A phenylalanine near the end of the target's chain marks this binding site, on a final helix it shares with leucines and a methionine. The target is a putative PIN-family toxin component of a toxin-antitoxin system from Desulfovibrionales, and the binder is a helical minibinder of 73 residues. Every structure and outcome here is computed, and none has been measured.

Target sequence: MTKAERFVIDSNVLISAALRASGPPAGLLEALHRSTAVLLFSHETQAELVSRLMKNKFDRYVSVPMRQRFLAQLDAVSEYVPIVNRPMGCRDPEDDIFLETAVNGNADCLITGDKDLLAMHPFQGIPILLPAQGLMLFFSG

Starting binder: SKDYVKIYDYMQDRVKERHGLSDDEADEALYEIFAEVFDAGPDSWKDVLFEELIEELGMSEEEARDVVEALAQ

Folding the sequences together gives this model.
Amino acid sequence: MTKAERFVIDSNVLISAALRASGPPAGLLEALHRSTAVLLFSHETQAELVSRLMKNKFDRYVSVPMRQRFLAQLDAVSEYVPIVNRPMGCRDPEDDIFLETAVNGNADCLITGDKDLLAMHPFQGIPILLPAQGLMLFFSG
Amino acid sequence: SKDYVKIYDYMQDRVKERHGLSDDEADEALYEIFAEVFDAGPDSWKDVLFEELIEELGMSEEEARDVVEALAQ
């Protein structure tokens, strides 16, 4: 098995992992942190995550300091990839930045729960997988 | 490219059939299995997965071995 090393993870998956300590999003993140894998961000995908995760509506679930710690932990395993906001063909154009980040970053995998993105699998040879499917990539260590 | 989407789909179909689950319920069940397999570590994951494929998905020993070998490649 070729080891998957370079991951783009959609904001909803990361937000879910930040809000719940268990379940597929959190489990995948734990596996990623225990491996040599890197998390690919563009400025645009990172900005979307920060903007959404730091909204006041999450204050009653996870404190601001804890959400900031979560972002710092992600940053520790992140690599930045430049994009130019090119259309990629998503049904929701706001999702194009994840595909462009994956293509420009030579991602081994894009992780999402979004059925519209999953239906585009494989995108230019890049697998688009559910978090639980992604966890299989880490069974061997 | 790897066929782990196809391997996953095969497992999803089997757990749905065995337990009468929806797609979402099957994904949850598979996640619980996969979390246990991952937690077993690199020396034990094959044995743990093999047992779960038989017990929870109703696979024959031959089918379970084929799935484990495919994921181990």
């Amino acid at each position: 098995m070729t080891k998957a090393e370079r991951f783009v993870i959609d904001s909803n998956v990361l937000i879910s992992a930040a809000l719940r300590a268990s379940g597929p999003p959190a489990g995948l993140l734990e596996a990623l942190h225990r491996s040599t894998a890197v998390l690919l961000f563009s400025h645009e995908t990172q900005a979307e995550l920060v903007s959404r995760l730091m909204k006041n509506k999450f204050d009653r679930y996870v404190s601001v300091p804890m959400r900031q710690r979560f972002l710092a932990q992600l940053d520790a395993v992140s690599e930045y990839v430049p994009i130019v906001n090119r259309p990629m063909g998503c049904r929701d154009p706001e999702d194009d930045i994840f595909l462009e980040t994956a293509v420009n970053g030579n991602a081994d995998c894009l992780i999402t729960g979004d059925k519209d993105l999953l239906a585009m699998h494989p995108f230019q040879g890049i697998p688009i997988l559910l978090p639980a499917q992604g966890l299989m990539l880490f069974f061997s260590g | 490219s790897k066929d782990y989407v196809k391997i996953y789909d095969y497992m999803q179909d089997r757990v749905k059939e065995r337990h009468g689950l929806s797609d979402d319920e099957a994904d949850e069940a598979l996640y619980e299995i996969f979390a246990e397999v991952f937690d077993a570590g690199p020396d034990s994951w094959k044995d743990v997965l093999f047992e779960e494929l038989i017990e929870e998905l109703g696979m024959s020993e031959e089918e379970a071995r084929d799935v484990v070998e495919a994921l181990a490649q």

Each trial changes the best design so far, called the parent, and is compared with it.

## Trial 1: Y31M+W45T

The binder's Y31, in helix 2, hydrogen-bonds to the backbone of target G23 and rests against P24 and L135. Its W45, in helix 3, lies against target F139 and S140. Were the binder to carry Y31M+W45T, how would it fare?

It is predicted to do worse than the parent, which stays. M31 reaches target P24, L28, P131, A132 and L135 but loses the hydrogen bond, and T45 only grazes F139. Either lost ring could be responsible, since both go at once.

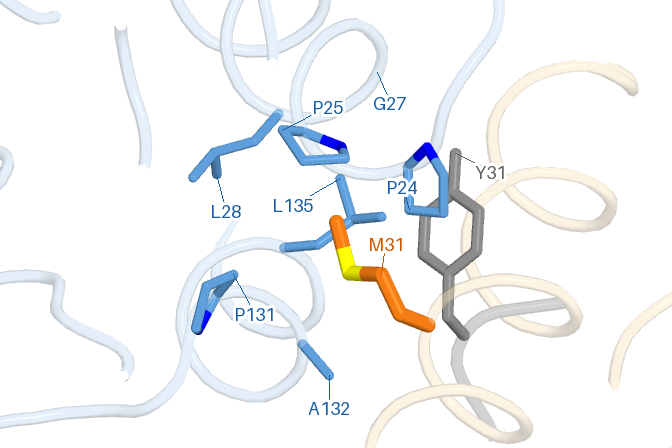
Y31M, with the old side chain in gray, the new one in orange and target residues, including P24, L28 and L135, in blue. Here and below, any dashes link polar atoms that lie close in one sampled model; some don't hold up in repeat predictions, and the text doesn't count them.

## Trial 2: W45N

This change replaces only the tryptophan lying against target F139 and S140. Does W45N compromise binding?

Yes, predicted binding is badly compromised, and the parent stays. The model no longer places the binder with confidence, so there are no new contacts to read. A small polar amide probably cannot replace the broad surface that tryptophan offers a phenylalanine.

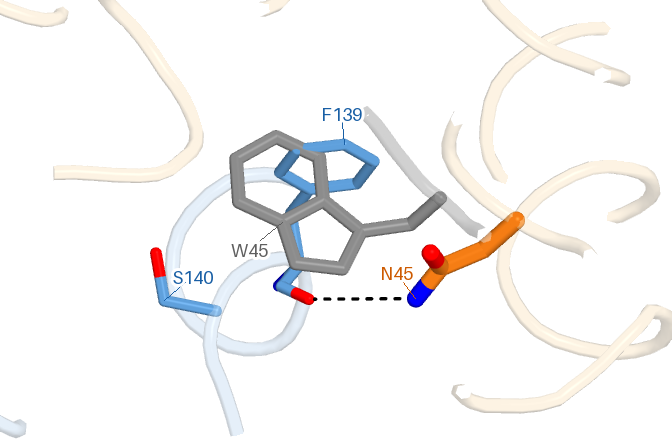
W45N beside target F139 and S140.

## Trial 3: F34L

The binder's F34, in helix 2, meets target A132, L135, M136 and F139. Does F34L improve binding, or is it a liability?

It improves predicted binding, and the design becomes the parent. L34 keeps M136 and F139, while binder P42 takes over from W45 at target S140. Leucine touches less of the target, so the gain may come from an easier fit in a space that is tight for a ring.

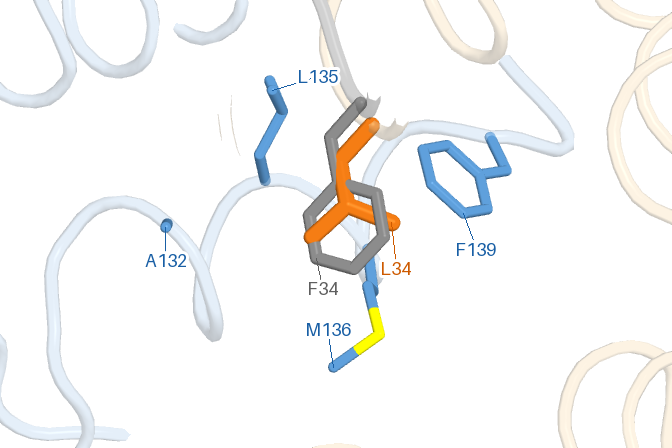
F34L among target A132, L135, M136 and F139.

## Trial 4: A35Y

Next along helix 2, the binder's A35 just brushes target L135. What does A35Y do to binding?

It enhances modelled binding and is carried forward. Y35 lies against target L135 and E30 and hydrogen-bonds to E30. Tyrosine plausibly suits this mixed surface by offering a ring to the leucine and a hydroxyl to the carboxylate. The gain comes even though binder D39 now sits near the like-charged E30.

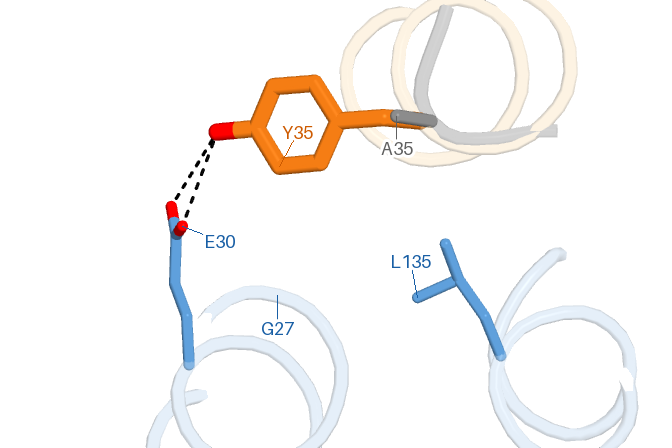
A35Y with target G27, E30 and L135.

## Trial 5: Y4V+A26G

The binder's Y4, in helix 1, touches target L129, M136 and L137, while its A26, in helix 2, has no lasting contact. How would a binder with Y4V+A26G compare with the parent?

It is predicted to bind better, and both changes are kept. V4 meets target Q133 and M136, and G26 stays clear of the target. Binder I7 now reaches M136, and binder F38 reaches E30. A smaller residue may let helix 1 settle closer, but neither change can be credited alone.

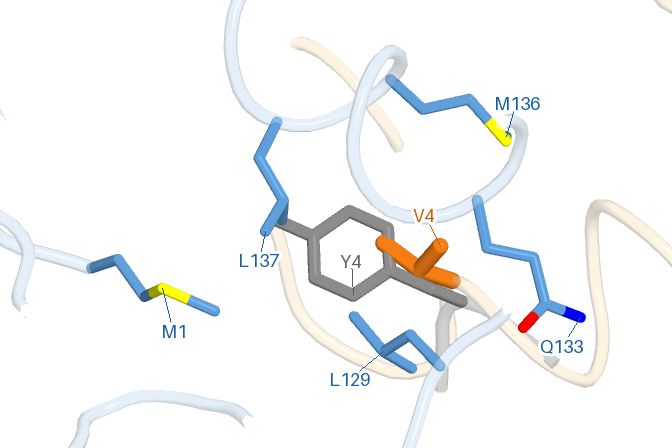
Y4V near target L129, Q133, M136 and L137.

## Trial 6: F38Y

The binder's F38, in helix 2, spans target E30, A31, R34, L135, F138 and F139. Is binding weakened by F38Y?

No, predicted binding is intact, though no better, and the parent stays. Y38 keeps the hydrophobic partners A31, L135, F138 and F139 and loses E30 and R34. The ring common to both residues seems to do the work.

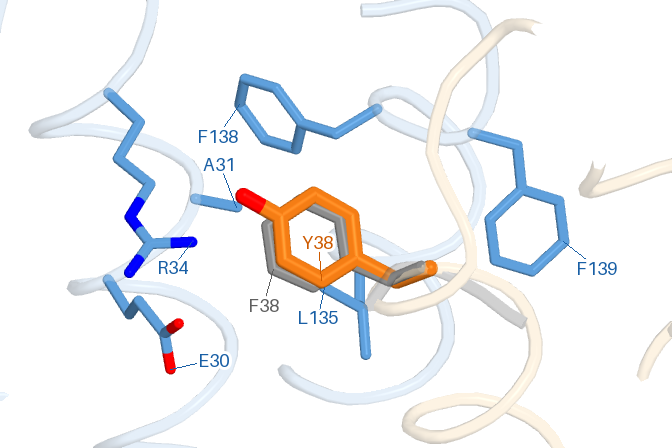
F38Y among target E30, A31, R34, L135, F138 and F139.

## Trial 7: S44G

The binder's S44 sits in the loop before helix 3, with no persistent target contact. Is S44G a help or a liability?

Neither: it is predicted to be neutral and is not kept. G44 also stays off the target. Binder D39 is no longer close to target E30, yet nothing is gained, which suggests that this repulsion costs little.

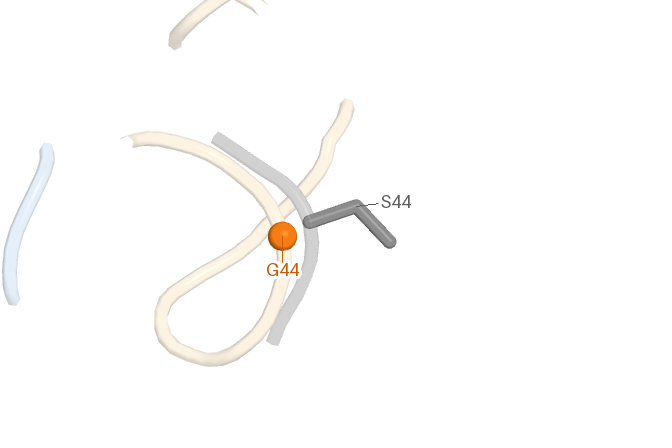
S44G, with no target residue close enough to be drawn.

## Trial 8: V37Q

The binder's V37, in helix 2, touches only target F139. What effect does V37Q have?

It severely impairs predicted binding, so the parent stays. Q37 still touches F139, but binder L34 no longer does. New hydrogen bonds from binder K2 to the backbone of target M136 and F139 do not make up the loss. A polar amide probably disrupts the hydrophobic enclosure around the target's ring.

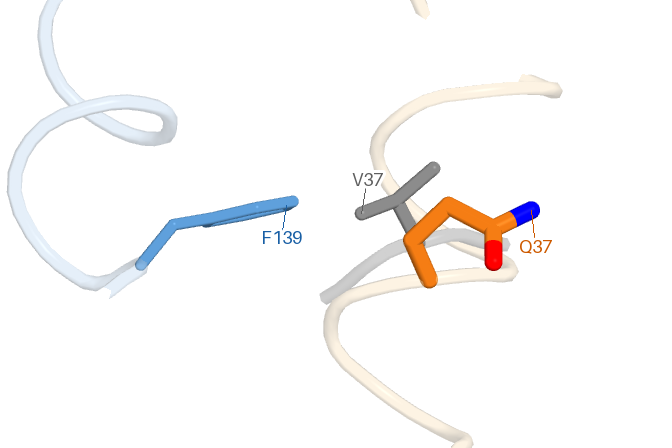
V37Q against target F139.

## Trial 9: Y31R

The binder's Y31 still bonds to the backbone of target G23 and contacts P24 and L135. Were the binder to carry Y31R, how would it do?

It is expected to be on par with the parent, which stays. R31 keeps only P24, and binder Y35 loses its hydrogen bond to target E30. Meanwhile binder D24 forms a salt bridge with target K115, and binder V4 gains L129 and L137. These gains may offset the losses, or the tyrosine at 31 may simply matter less than its contacts suggest.

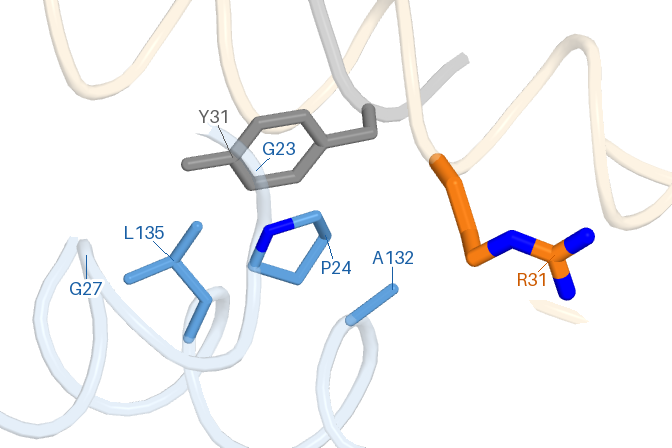
Y31R near target G23, P24 and L135.

## Trial 10: S1P

The binder's first residue, S1, makes only glancing contact with target M1. Does S1P compromise binding?

Yes, predicted binding is weaker, and the change is dropped. P1 has no lasting contact. Binder Y35 loses target L135, while binder V4 gains L129 and W45 gains a hydrogen bond to the backbone of F139. These scattered shifts do not clearly explain the result.

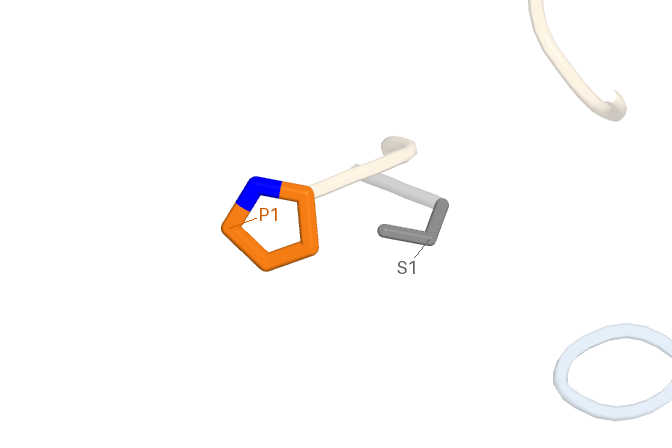
S1P, with the old binder laid onto the new pose and no target residue close enough to be drawn.

## Trial 11: Y35D

The binder's Y35 lies against target G27, E30 and L135 and hydrogen-bonds to E30. Does Y35D improve binding, or count against it?

It is a predicted liability, and the parent stays. D35 scarcely reaches L135, and binder F38 loses E30. Like the original alanine, aspartate seems too short to cover this surface, and it also brings negative charge toward a glutamate.

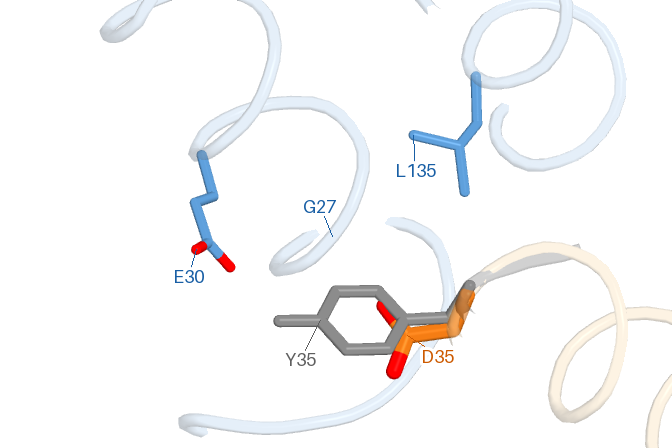
Y35D with target G27, E30 and L135.

## Trial 12: L34I

In the current parent, the binder's L34 contacts target A132, M136 and F139. What does its isomer, introduced by L34I, do to binding?

It greatly impairs modelled binding and is not kept. No reliable arrangement of the complex emerges. Isoleucine is as large and about as hydrophobic as leucine, so shape is the likely cause: it branches next to the backbone, where it could crowd its neighbours or strain the helix.

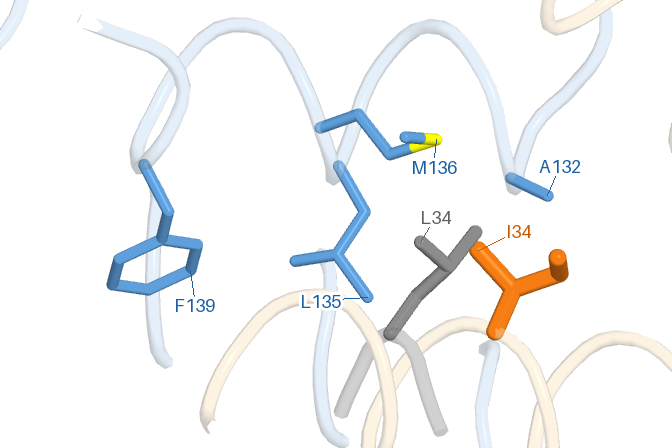
L34I among target A132, L135, M136 and F139.

## Trial 13: L34F

The same leucine, against target A132, M136 and F139, now returns to its starting identity in a binder that has since changed elsewhere. How would L34F fare against the parent?

The prediction is that it fares worse, so leucine stays. F34 adds contact with target L135, but binder Y35 loses L135 and binder F38 loses E30. The ring appears to take up room at its neighbours' expense, in line with trial 3.

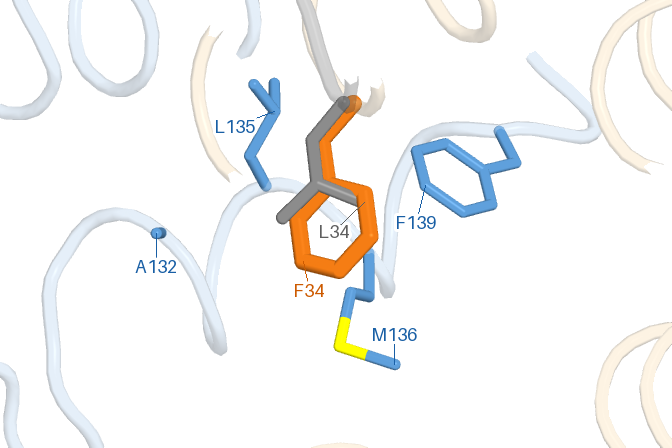
L34F among target A132, L135, M136 and F139.

## Trial 14: F38Y+E69D

The binder's F38 touches target E30, A31, R34, L135, F138 and F139, while its E69, in helix 4, has no regular contact. Does F38Y+E69D harm binding?

No, binding is expected to stay about the same, and the parent is retained. Y38 again keeps the hydrophobic partners and gives up E30 and R34, and D69 remains off the target. Since F38Y alone is also neutral, E69D seems to matter little.

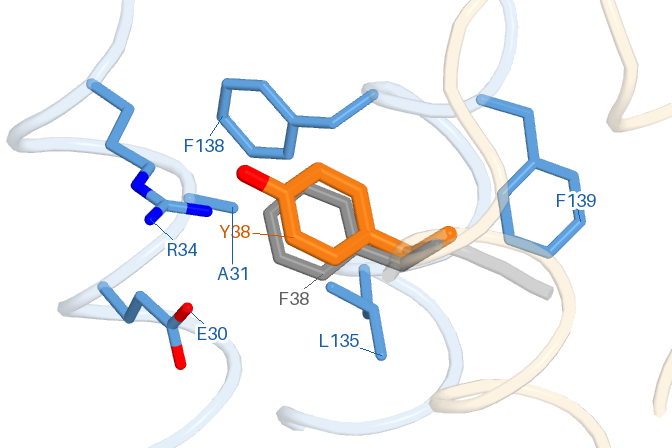
F38Y from this pair of changes, among target A31, L135, F138 and F139.

## Trial 15: Y8F

The binder's Y8, in helix 1, rests on target A132, Q133 and M136. Is Y8F an improvement or a liability?

Neither, by prediction, so Y8 stays. F8 touches the same residues. The ring apparently supplies the contact, and the hydroxyl is dispensable.

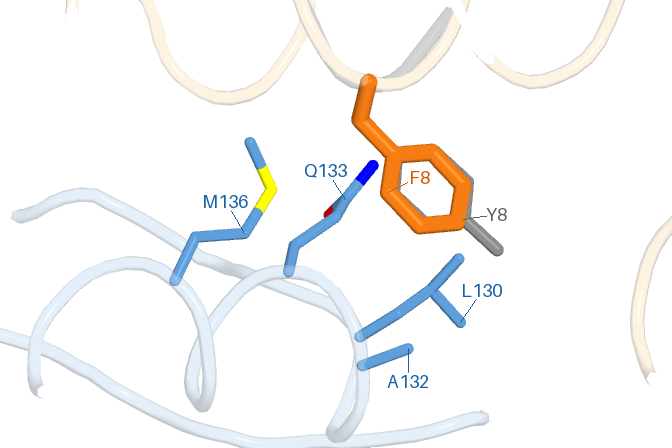
Y8F against target A132, Q133 and M136.

## Trial 16: W45V

The binder's W45 lies against target F139 and S140. What happens to binding with W45V?

Predicted binding is heavily impaired, and the parent stays. V45 touches F139 but not S140, and binder L34 loses target A132. Valine is hydrophobic, so taken with asparagine this suggests that the position needs tryptophan's size, whether to cover F139 or to brace the binder's own helices. The threonine in trial 1 fits that reading, though it comes with a second change.

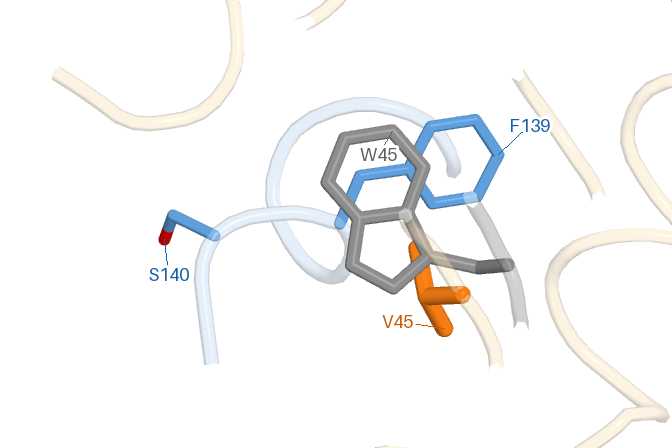
W45V beside target F139 and S140.

## Trial 17: V4L

The binder's V4 contacts target Q133 and M136. Were the binder to carry V4L, how would it compare?

Its computed binding is about level with that of the parent, which stays. L4 keeps M136 and trades Q133 for L137, while binder I7 loses M136. The longer side chain seems to exchange one set of contacts for a comparable one.

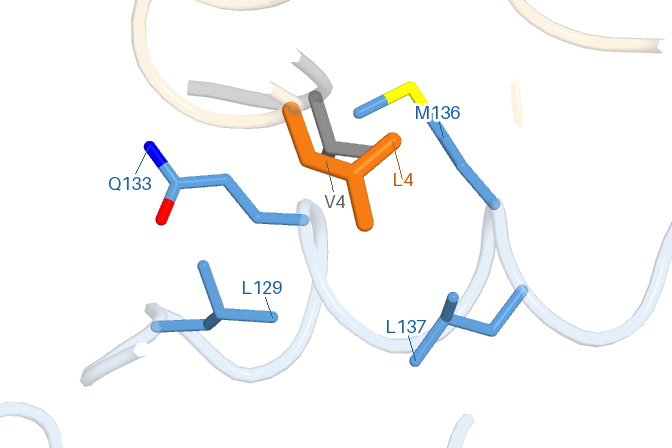
V4L near target L129, Q133, M136 and L137.

## What the target asks of a binder

The best design is the one from trial 5, carrying Y4V+A26G+F34L+A35Y. It is predicted to bind far better than the starting binder, with a confidently modelled interface.

Final binder: SKDVVKIYDYMQDRVKERHGLSDDEGDEALYEILYEVFDAGPDSWKDVLFEELIEELGMSEEEARDVVEALAQ

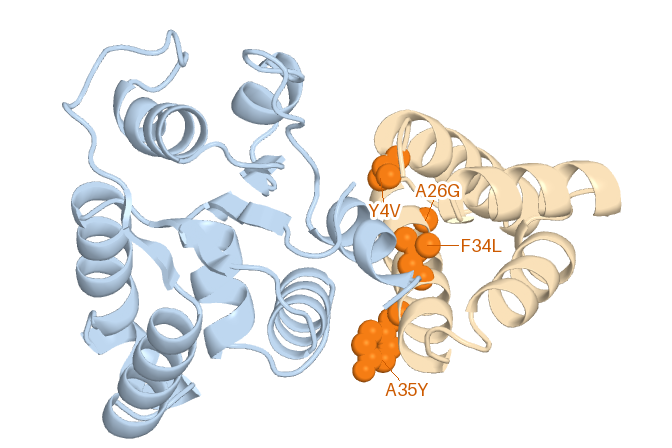
The whole final complex, with the target in pale blue, the binder in pale orange and side chains that differ from the start as orange spheres.

The predictions favor a hydrophobic enclosure around target F139, built from binder positions 34, 37, 38 and 45. They prefer leucine at 34, valine over glutamine at 37, either phenylalanine or tyrosine at 38, and tryptophan at 45. At binder position 35 they favor a tyrosine that spans target L135 and E30.

Helix 1 covers target M136 and is more tolerant: valine or leucine serves at position 4, and tyrosine or phenylalanine at 8. Binder position 31, near target P24, accepts arginine as well as tyrosine, and the changes tried at 44 and 69, off the interface, make little difference.

The predictions argue most strongly against a small residue at binder position 45, glutamine at 37 and isoleucine at 34. They also disfavor phenylalanine at 34, alanine or aspartate at 35, and proline at the first position.